An isoleucine near the start of a helix, a hydrophobic side chain between polar neighbors, marks this site on an RNA polymerase sigma-70 region 4 domain-containing protein. All structures and binding outcomes described here are computed, not measured.

The target sequence is: MSDSPLPLAATVRETLEAAPREKLPMTYQDVADALGLQPPRTIQRVAQALEILMREDAAQGRSFIAALVVSRRAPHMPARGFFELAVELERFPADSSLHAQAWRDEYQRAMTRRE

The starting design, a 94-residue minibinder, is: SDEEADDLVTQLEQVLASVSDEQPGKHAFYVHILMDELGISYEDVKAVAAAEAGGGATELEQERAFYAVLRRFVAALRRRVRRRMRRSHRHRHQ

Backbone model:
């Protein structure tokens, strides 16, 4: 298996879909740990997988499963890259003042969909 | 830990080395995740970059300035992390 993120993306989706509610949201490092990733490039590989999942979900008109993954640093929201990609995919408004609420709504939709 | 921070800095340096002048924002998703995990302020980097690019800068010039400034922040962070690691090693020998 190469360094391709495609198999990892499927595993990340399965992990996030199966995670108990009390374990969510997960941090990017939590995802890496759950997959048993070893250095090097652990966070880069998680990030690449999450980008794939966001593009898949947008293409299928689904809520972002990646909304369940957040930064370990306050305020414990997804990294800026999540919001920038969500805007690029035309799922979030360009006005960043709306992003916290858009994310909270997306989080709830993602949680509902997996149940 | 300092070892985890050092590895994250390595990951960010590797991504930044692949950023091109023609498409500097191509890798923005991972760059921003790694910045957040390392505690590098996007707004601080953006503010310094805006000052260096000047008021007439195009969007592309502003993006190039952002990545140039970010590389300097990362280099400084690498030095701080490595310094902490050396101090921690010396304390273990006491």
């Amino acid at each position: 298996m190469s360094d391709s993120p495609l198999p990892l993306a499927a595993t990340v989706r399965e992990t996030l879909e199966a995670a108990p509610r009390e374990k969510l949201p997960m941090t990017y490092q939590d995802v890496a740990d759950a997959l048993g990733l070893q250095p090097p490039r652990t966070i880069q590989r998680v990030a690449q997988a999450l980008e794939i999942l966001m593009r898949e979900d947008a293409a299928q008109g689904r809520s972002f499963i990646a909304a369940l993954v957040v930064s370990r640093r306050a305020p414990h929201m997804p990294a800026r890259g999540f919001f920038e990609l969500a805007v690029e995919l035309e799922r979030f408004p360009a006005d960043s003042s709306l992003h916290a609420q858009a994310w909270r709504d997306e989080y709830q939709r993602a949680m509902t969909r997996r149940e | 830990s300092d070892e985890e921070a050092d590895d994250l800095v390595t990951q960010l340096e590797q991504v930044l080395a692949s950023v091109s002048d023609e498409q500097p924002g191509k890798h923005a998703f991972y760059v921003h995740i790694l910045m957040d995990e390392l505690g590098i302020s996007y707004e601080d980097v953006k503010a310094v970059a805006a000052a260096e690019a000047g008021g007439g800068a195009t969007e592309l010039e502003q993006e190039r300035a952002f990545y140039a400034v970010l590389r300097r922040f990362v280099a400084a962070l690498r030095r701080r992390v490595r310094r902490r690691m050396r101090r921690s090693h010396r304390h273990r020998h006491q």

That isoleucine is target I43, and binder L8 and L34 rest against it. Each mutant is made from, and compared with, the current lead, meaning the best design so far. The starting design holds that role first.

The first edit, I33Y in binder helix 2, appears in the calculations to compromise binding. Binder I33 nestles against target Y28, A47 and A79, whereas the tyrosine mutant cannot be placed reliably on the target. A plausible reading is that this hydrophobic spot suits a compact, branched side chain better than a long ring with a polar tip. I33 stays.

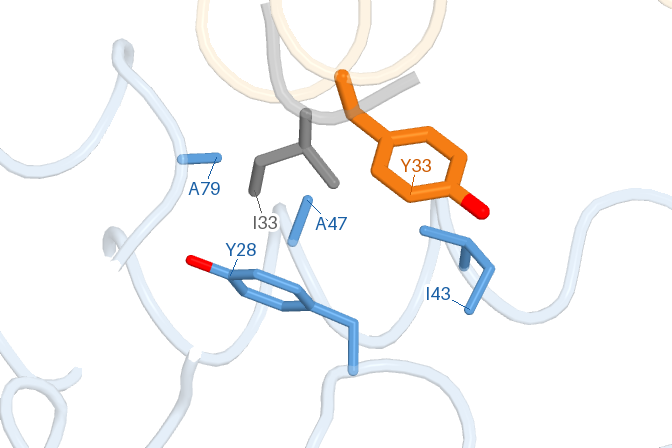
The I33Y edit near target Y28, I43, A47 and A79, with the old side chain in gray, the new one in orange and target residues in blue. Dashes in these pictures mark polar contacts in a single prediction; the text counts only contacts that most of the models share.

With H32E present in helix 2, the binder's grip is predicted to hold steady. The histidine lies against target R80 and hydrogen-bonds to E84. Glutamate keeps the R80 contact and bonds to the backbone of target G81, but brings its negative charge close to E84. Gain and penalty may cancel, and the current lead is unchanged.

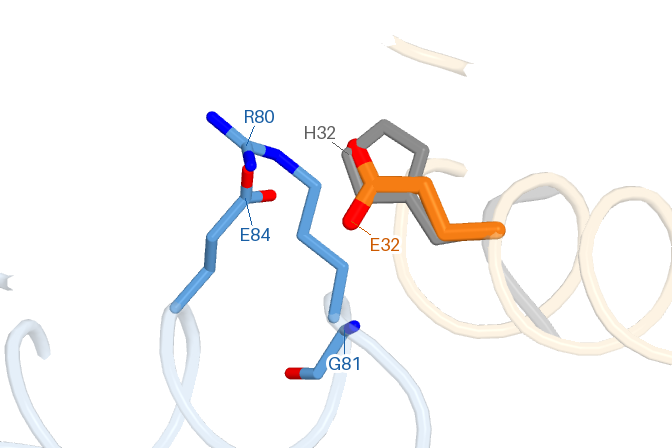
The H32E edit beside target R80, G81 and E84.

Once F29R is introduced in helix 2, the modelled binder is neither tighter nor weaker. The phenylalanine ring covers target A47, L50, E51, G81 and F82. Arginine still touches G81 and forms salt bridges with target E51 and E88, though it sits near the positive R55. Charge pairing seems to make up for the lost hydrophobic contact without surpassing it, so F29 remains.

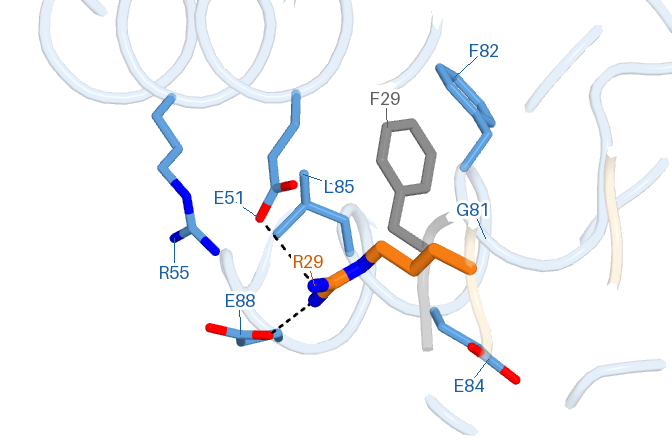
The F29R edit among target E51, R55, G81, F82, E84, L85 and E88.

According to the predictions, V15L in helix 1 appears to be neutral. Valine only grazes target Q44, and leucine does the same. The position lies at the fringe of the interface, where one more carbon apparently finds nothing more to cover. The edit is not kept.

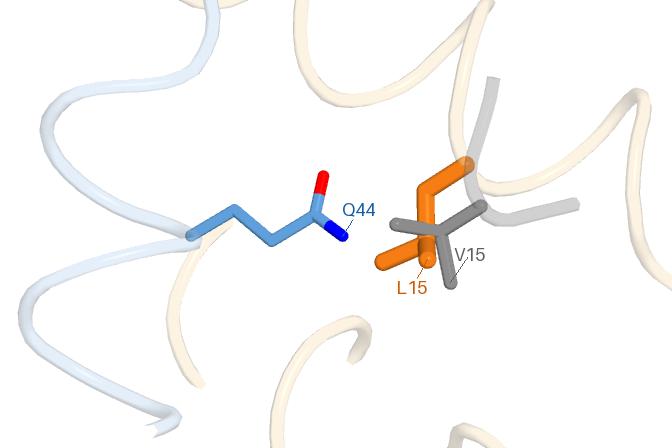
The V15L edit next to target Q44.

With I33M in place, the binder's hold is expected to loosen. No dependable bound arrangement emerges to compare with isoleucine's fit against target Y28, A47 and A79. Methionine is hydrophobic too, but longer, unbranched and more flexible. Together with the tyrosine mutant, this suggests that shape matters here as well as oiliness. The current lead keeps I33.

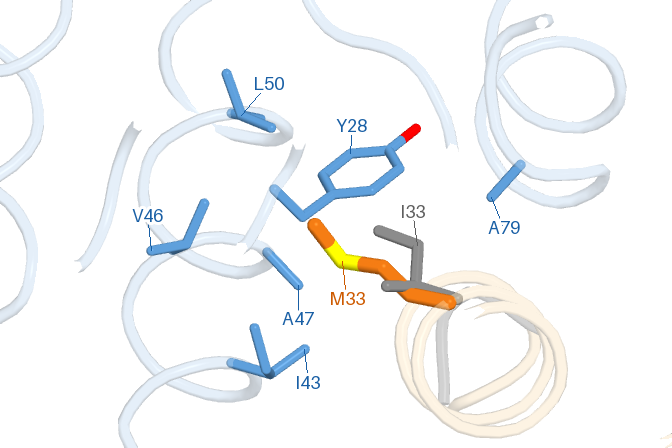
The I33M edit with target Y28, I43, V46, A47, L50 and A79.

Once F29A is introduced, the design becomes a weaker binder in the model. Its placement is uncertain, and a methyl group could hardly span the surface that the ring covers around target L50 and G81. Since arginine is tolerated, position 29 probably needs a side chain long enough to engage the target, whether through packing or through charge. Alanine is dropped.

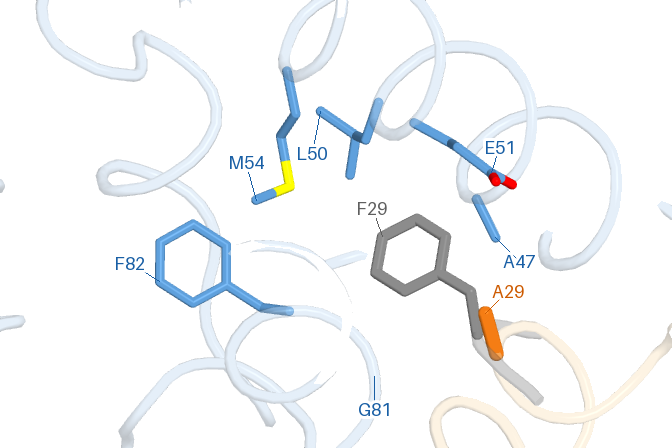
The F29A edit with target A47, L50, E51, M54, G81 and F82.

By calculation, Y42F in helix 3 appears to leave binding much as it is. Either ring leans on target R80. The edit removes only the hydroxyl group, which therefore seems to add little in this setting. The current lead retains Y42.

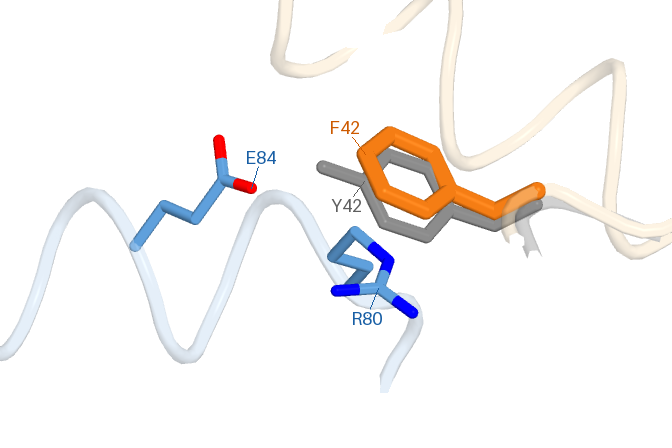
The Y42F edit near target R80 and E84.

When E43Q is present, also in helix 3, the predicted grip stays about the same. Binder E43 forms a salt bridge with target R80, which the uncharged glutamine merely brushes. Meanwhile binder H32 gains a hydrogen bond to the backbone of target G81. That bond may compensate, or the salt bridge may be worth little, as is common where water competes. E43 is retained.

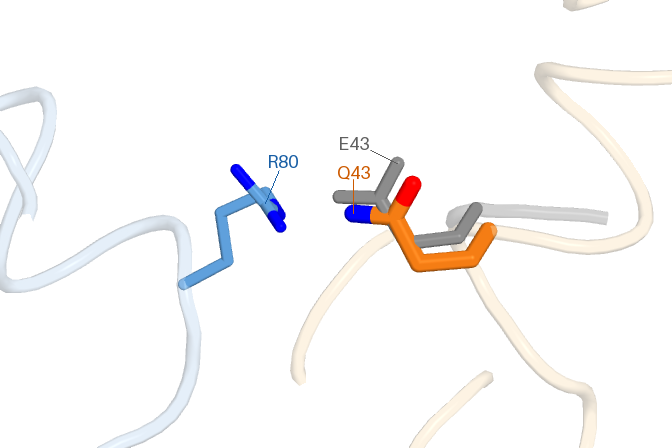
The E43Q edit beside target R80.

Once Q14W is made in helix 1, the binder is computed to be no tighter and no weaker. Glutamine scarcely reaches target R41. Tryptophan lies against target P40 and R41, and binder D7 comes into contact with target P39. The added contact brings no clear benefit, for reasons the structures do not reveal, and Q14 stays.

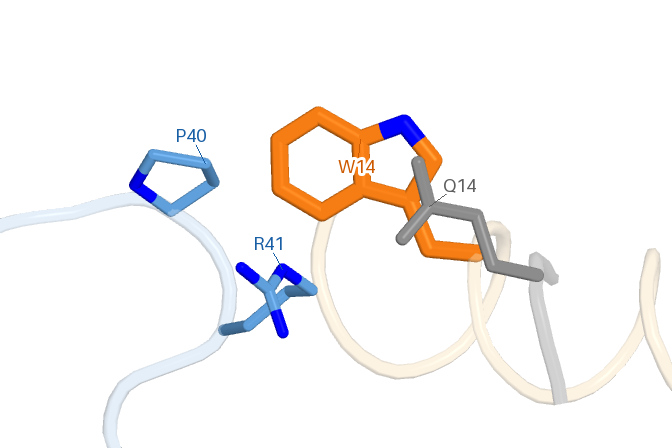
The Q14W edit alongside target P40 and R41.

In the predictions, L34I in helix 2 appears to be neutral. Leucine and isoleucine both press against target I43. They share a size and a hydrophobic character, so this contact seems indifferent to where the side chain branches. The current lead keeps L34.

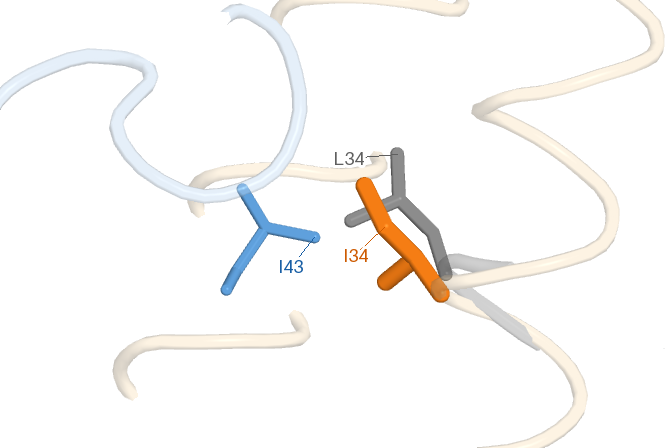
The L34I edit next to target I43.

Provided D36A is present in helix 2, the binder's hold is predicted to tighten greatly. Aspartate sits against target A79, while alanine only skims S71, R73 and A79. Binder E37 now settles against target Y28 and S71, although binder F29 loses touch with target F82. A likely explanation is that the aspartate sheds water without finding a charged partner, and that removing it also lets its neighbor fit more closely. This mutant becomes the current lead.

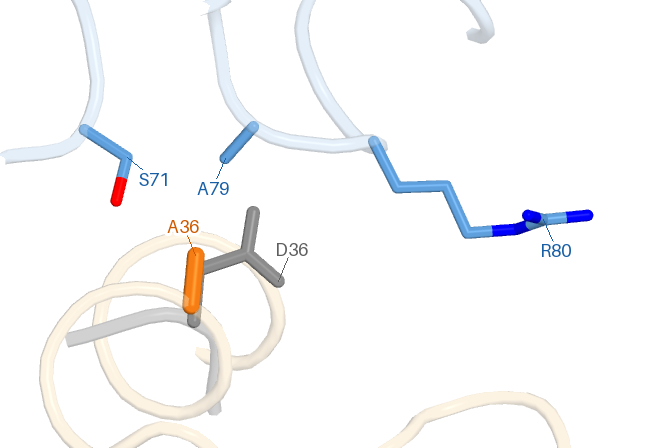
The D36A edit near target S71, A79 and R80.

Once Q11E is added in helix 1, the design becomes a tighter binder in the model. Glutamine hydrogen-bonds to the backbone of target T42, I43 and Q44 and to the T42 side chain. Glutamate bonds to the backbone of R41, T42 and I43, and still lies against R41 and I43. Elsewhere, binder I33 gains contact with target I43, and binder A36 with target A79. A target helix begins here, and the free backbone NH groups at such a start generally welcome a negative charge, which may explain the gain. The current lead now carries D36A and Q11E.

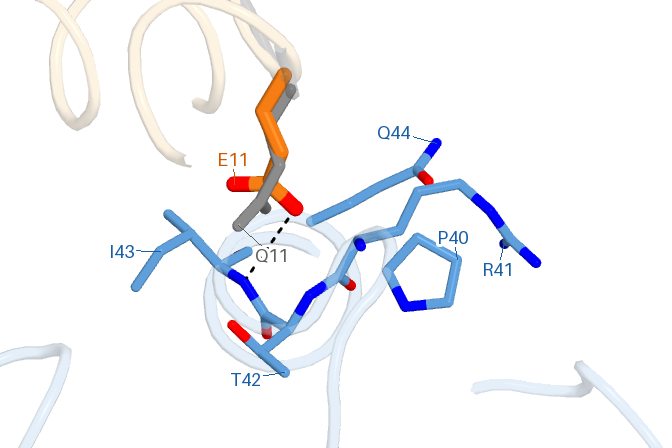
The Q11E edit with target P40, R41, T42, I43 and Q44.

As computed, L34Y appears to compromise binding severely. Like leucine, tyrosine touches target I43, and it adds contact with Q44, including a hydrogen bond to its backbone. However, binder E11 and Y30 lose their packing against I43, Y30 picks up target Q48, and binder A36 eases off target A79. Given that isoleucine is tolerated, the larger ring probably disturbs its neighbors' fit. L34 stays.

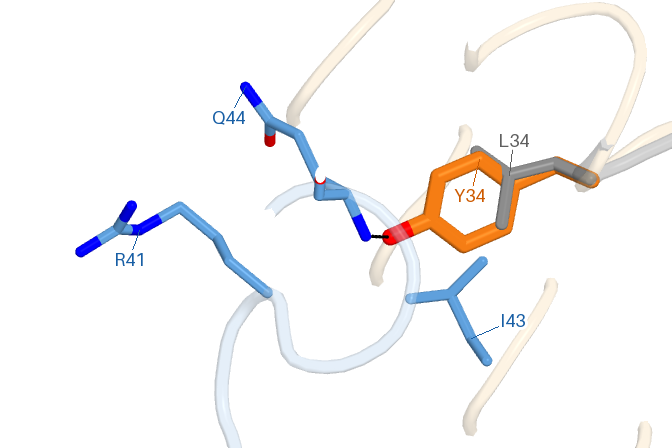
The L34Y edit beside target R41, I43 and Q44.

With E11F present, the binder's hold is expected to loosen sharply. Glutamate bonds to the backbone of target R41, T42 and I43, and a phenylalanine side chain cannot make such bonds. The mutant yields no trustworthy bound structure, so blaming that loss is an inference from chemistry. The edit is discarded.

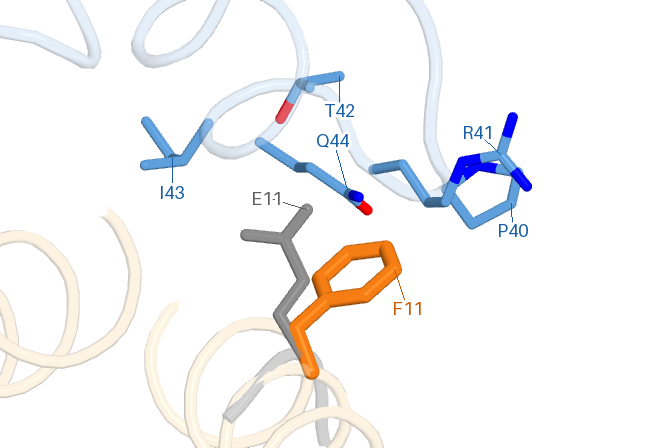
The E11F edit against the target stretch from P40 to Q44.

Once E11L is introduced, the predicted binder becomes far weaker. Leucine keeps no stable contact where glutamate holds the target backbone. Farther off, binder F29 leaves target A47, M54 and L85 and meets F82. New hydrogen bonds from binder H32 to the target G81 backbone and from binder Y42 to target E84 do not make up the difference. As with phenylalanine, a hydrophobic group seems a poor substitute for a polar anchor, and E11 is kept.

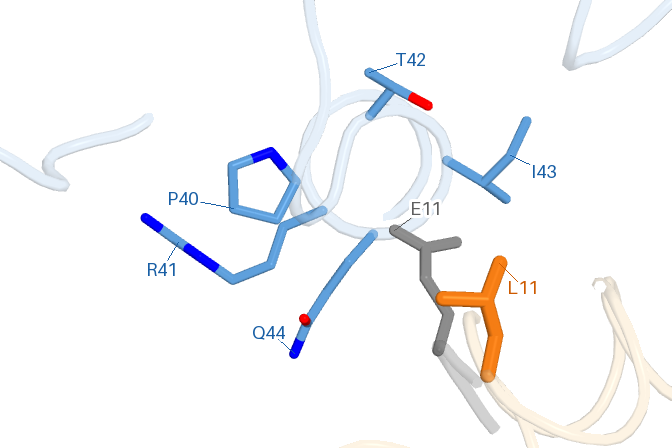
The E11L edit with target P40, R41, T42, I43 and Q44.

In the calculations, Y30Q in helix 2 appears to boost binding. In the current lead, tyrosine lies over target I43, Q44 and A47, whereas glutamine rests on A47 and Q48. Binder L8 gains contact with I43, and binder E11 adds hydrogen bonds to target T42 and, through its own backbone, Q44. Lost are the salt bridge from binder E4 to target R72 and the packing of binder I33 and A36 against target I43 and A79, respectively. The slimmer side chain may let helix 1 seat better. The edit is carried forward.

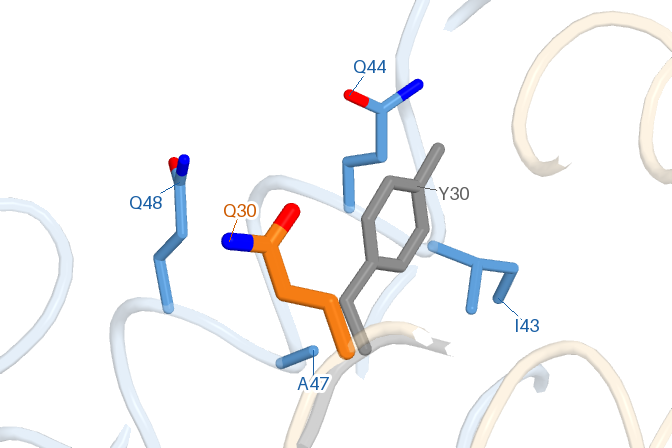
The Y30Q edit among target I43, Q44, A47 and Q48.

The best design overall combines Q11E, Y30Q and D36A. It ranks far above the start in predicted binding, and its interface is modelled with confidence.

Its sequence is: SDEEADDLVTELEQVLASVSDEQPGKHAFQVHILMAELGISYEDVKAVAAAEAGGGATELEQERAFYAVLRRFVAALRRRVRRRMRRSHRHRHQ

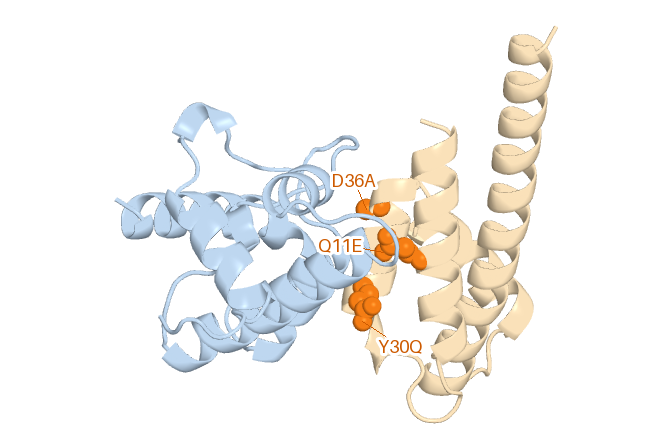
The whole final complex, with the target in pale blue, the binder in pale orange and the side chains that differ from the start as orange spheres.

For this target, the predictions favor a polar anchor beside closely fitted hydrophobic contacts. The anchor is binder position 11, where glutamate, the best residue tried, bonds to the helix start at target T42, I43 and Q44. Binder L8 and a leucine or isoleucine at 34 cover target I43, and isoleucine at 33 fits against target Y28, A47 and A79. Binder position 29 needs reach, supplied by phenylalanine across the patch around target L50, M54 and L85, though arginine does about as well in the starting design.

Around this core, the predictions prefer glutamine to tyrosine at binder position 30 and alanine to aspartate at 36. Binder E37 engages the target loop from S71 to R73, although no mutant tests it. Binder positions 32, 42 and 43, near target R80, tolerate the edits tried, as do 14 and 15. What the predictions advise against is a hydrophobic residue at 11, a very short one at 29, a longer or bulkier one at 33, a large ring at 34 and an acid at 36.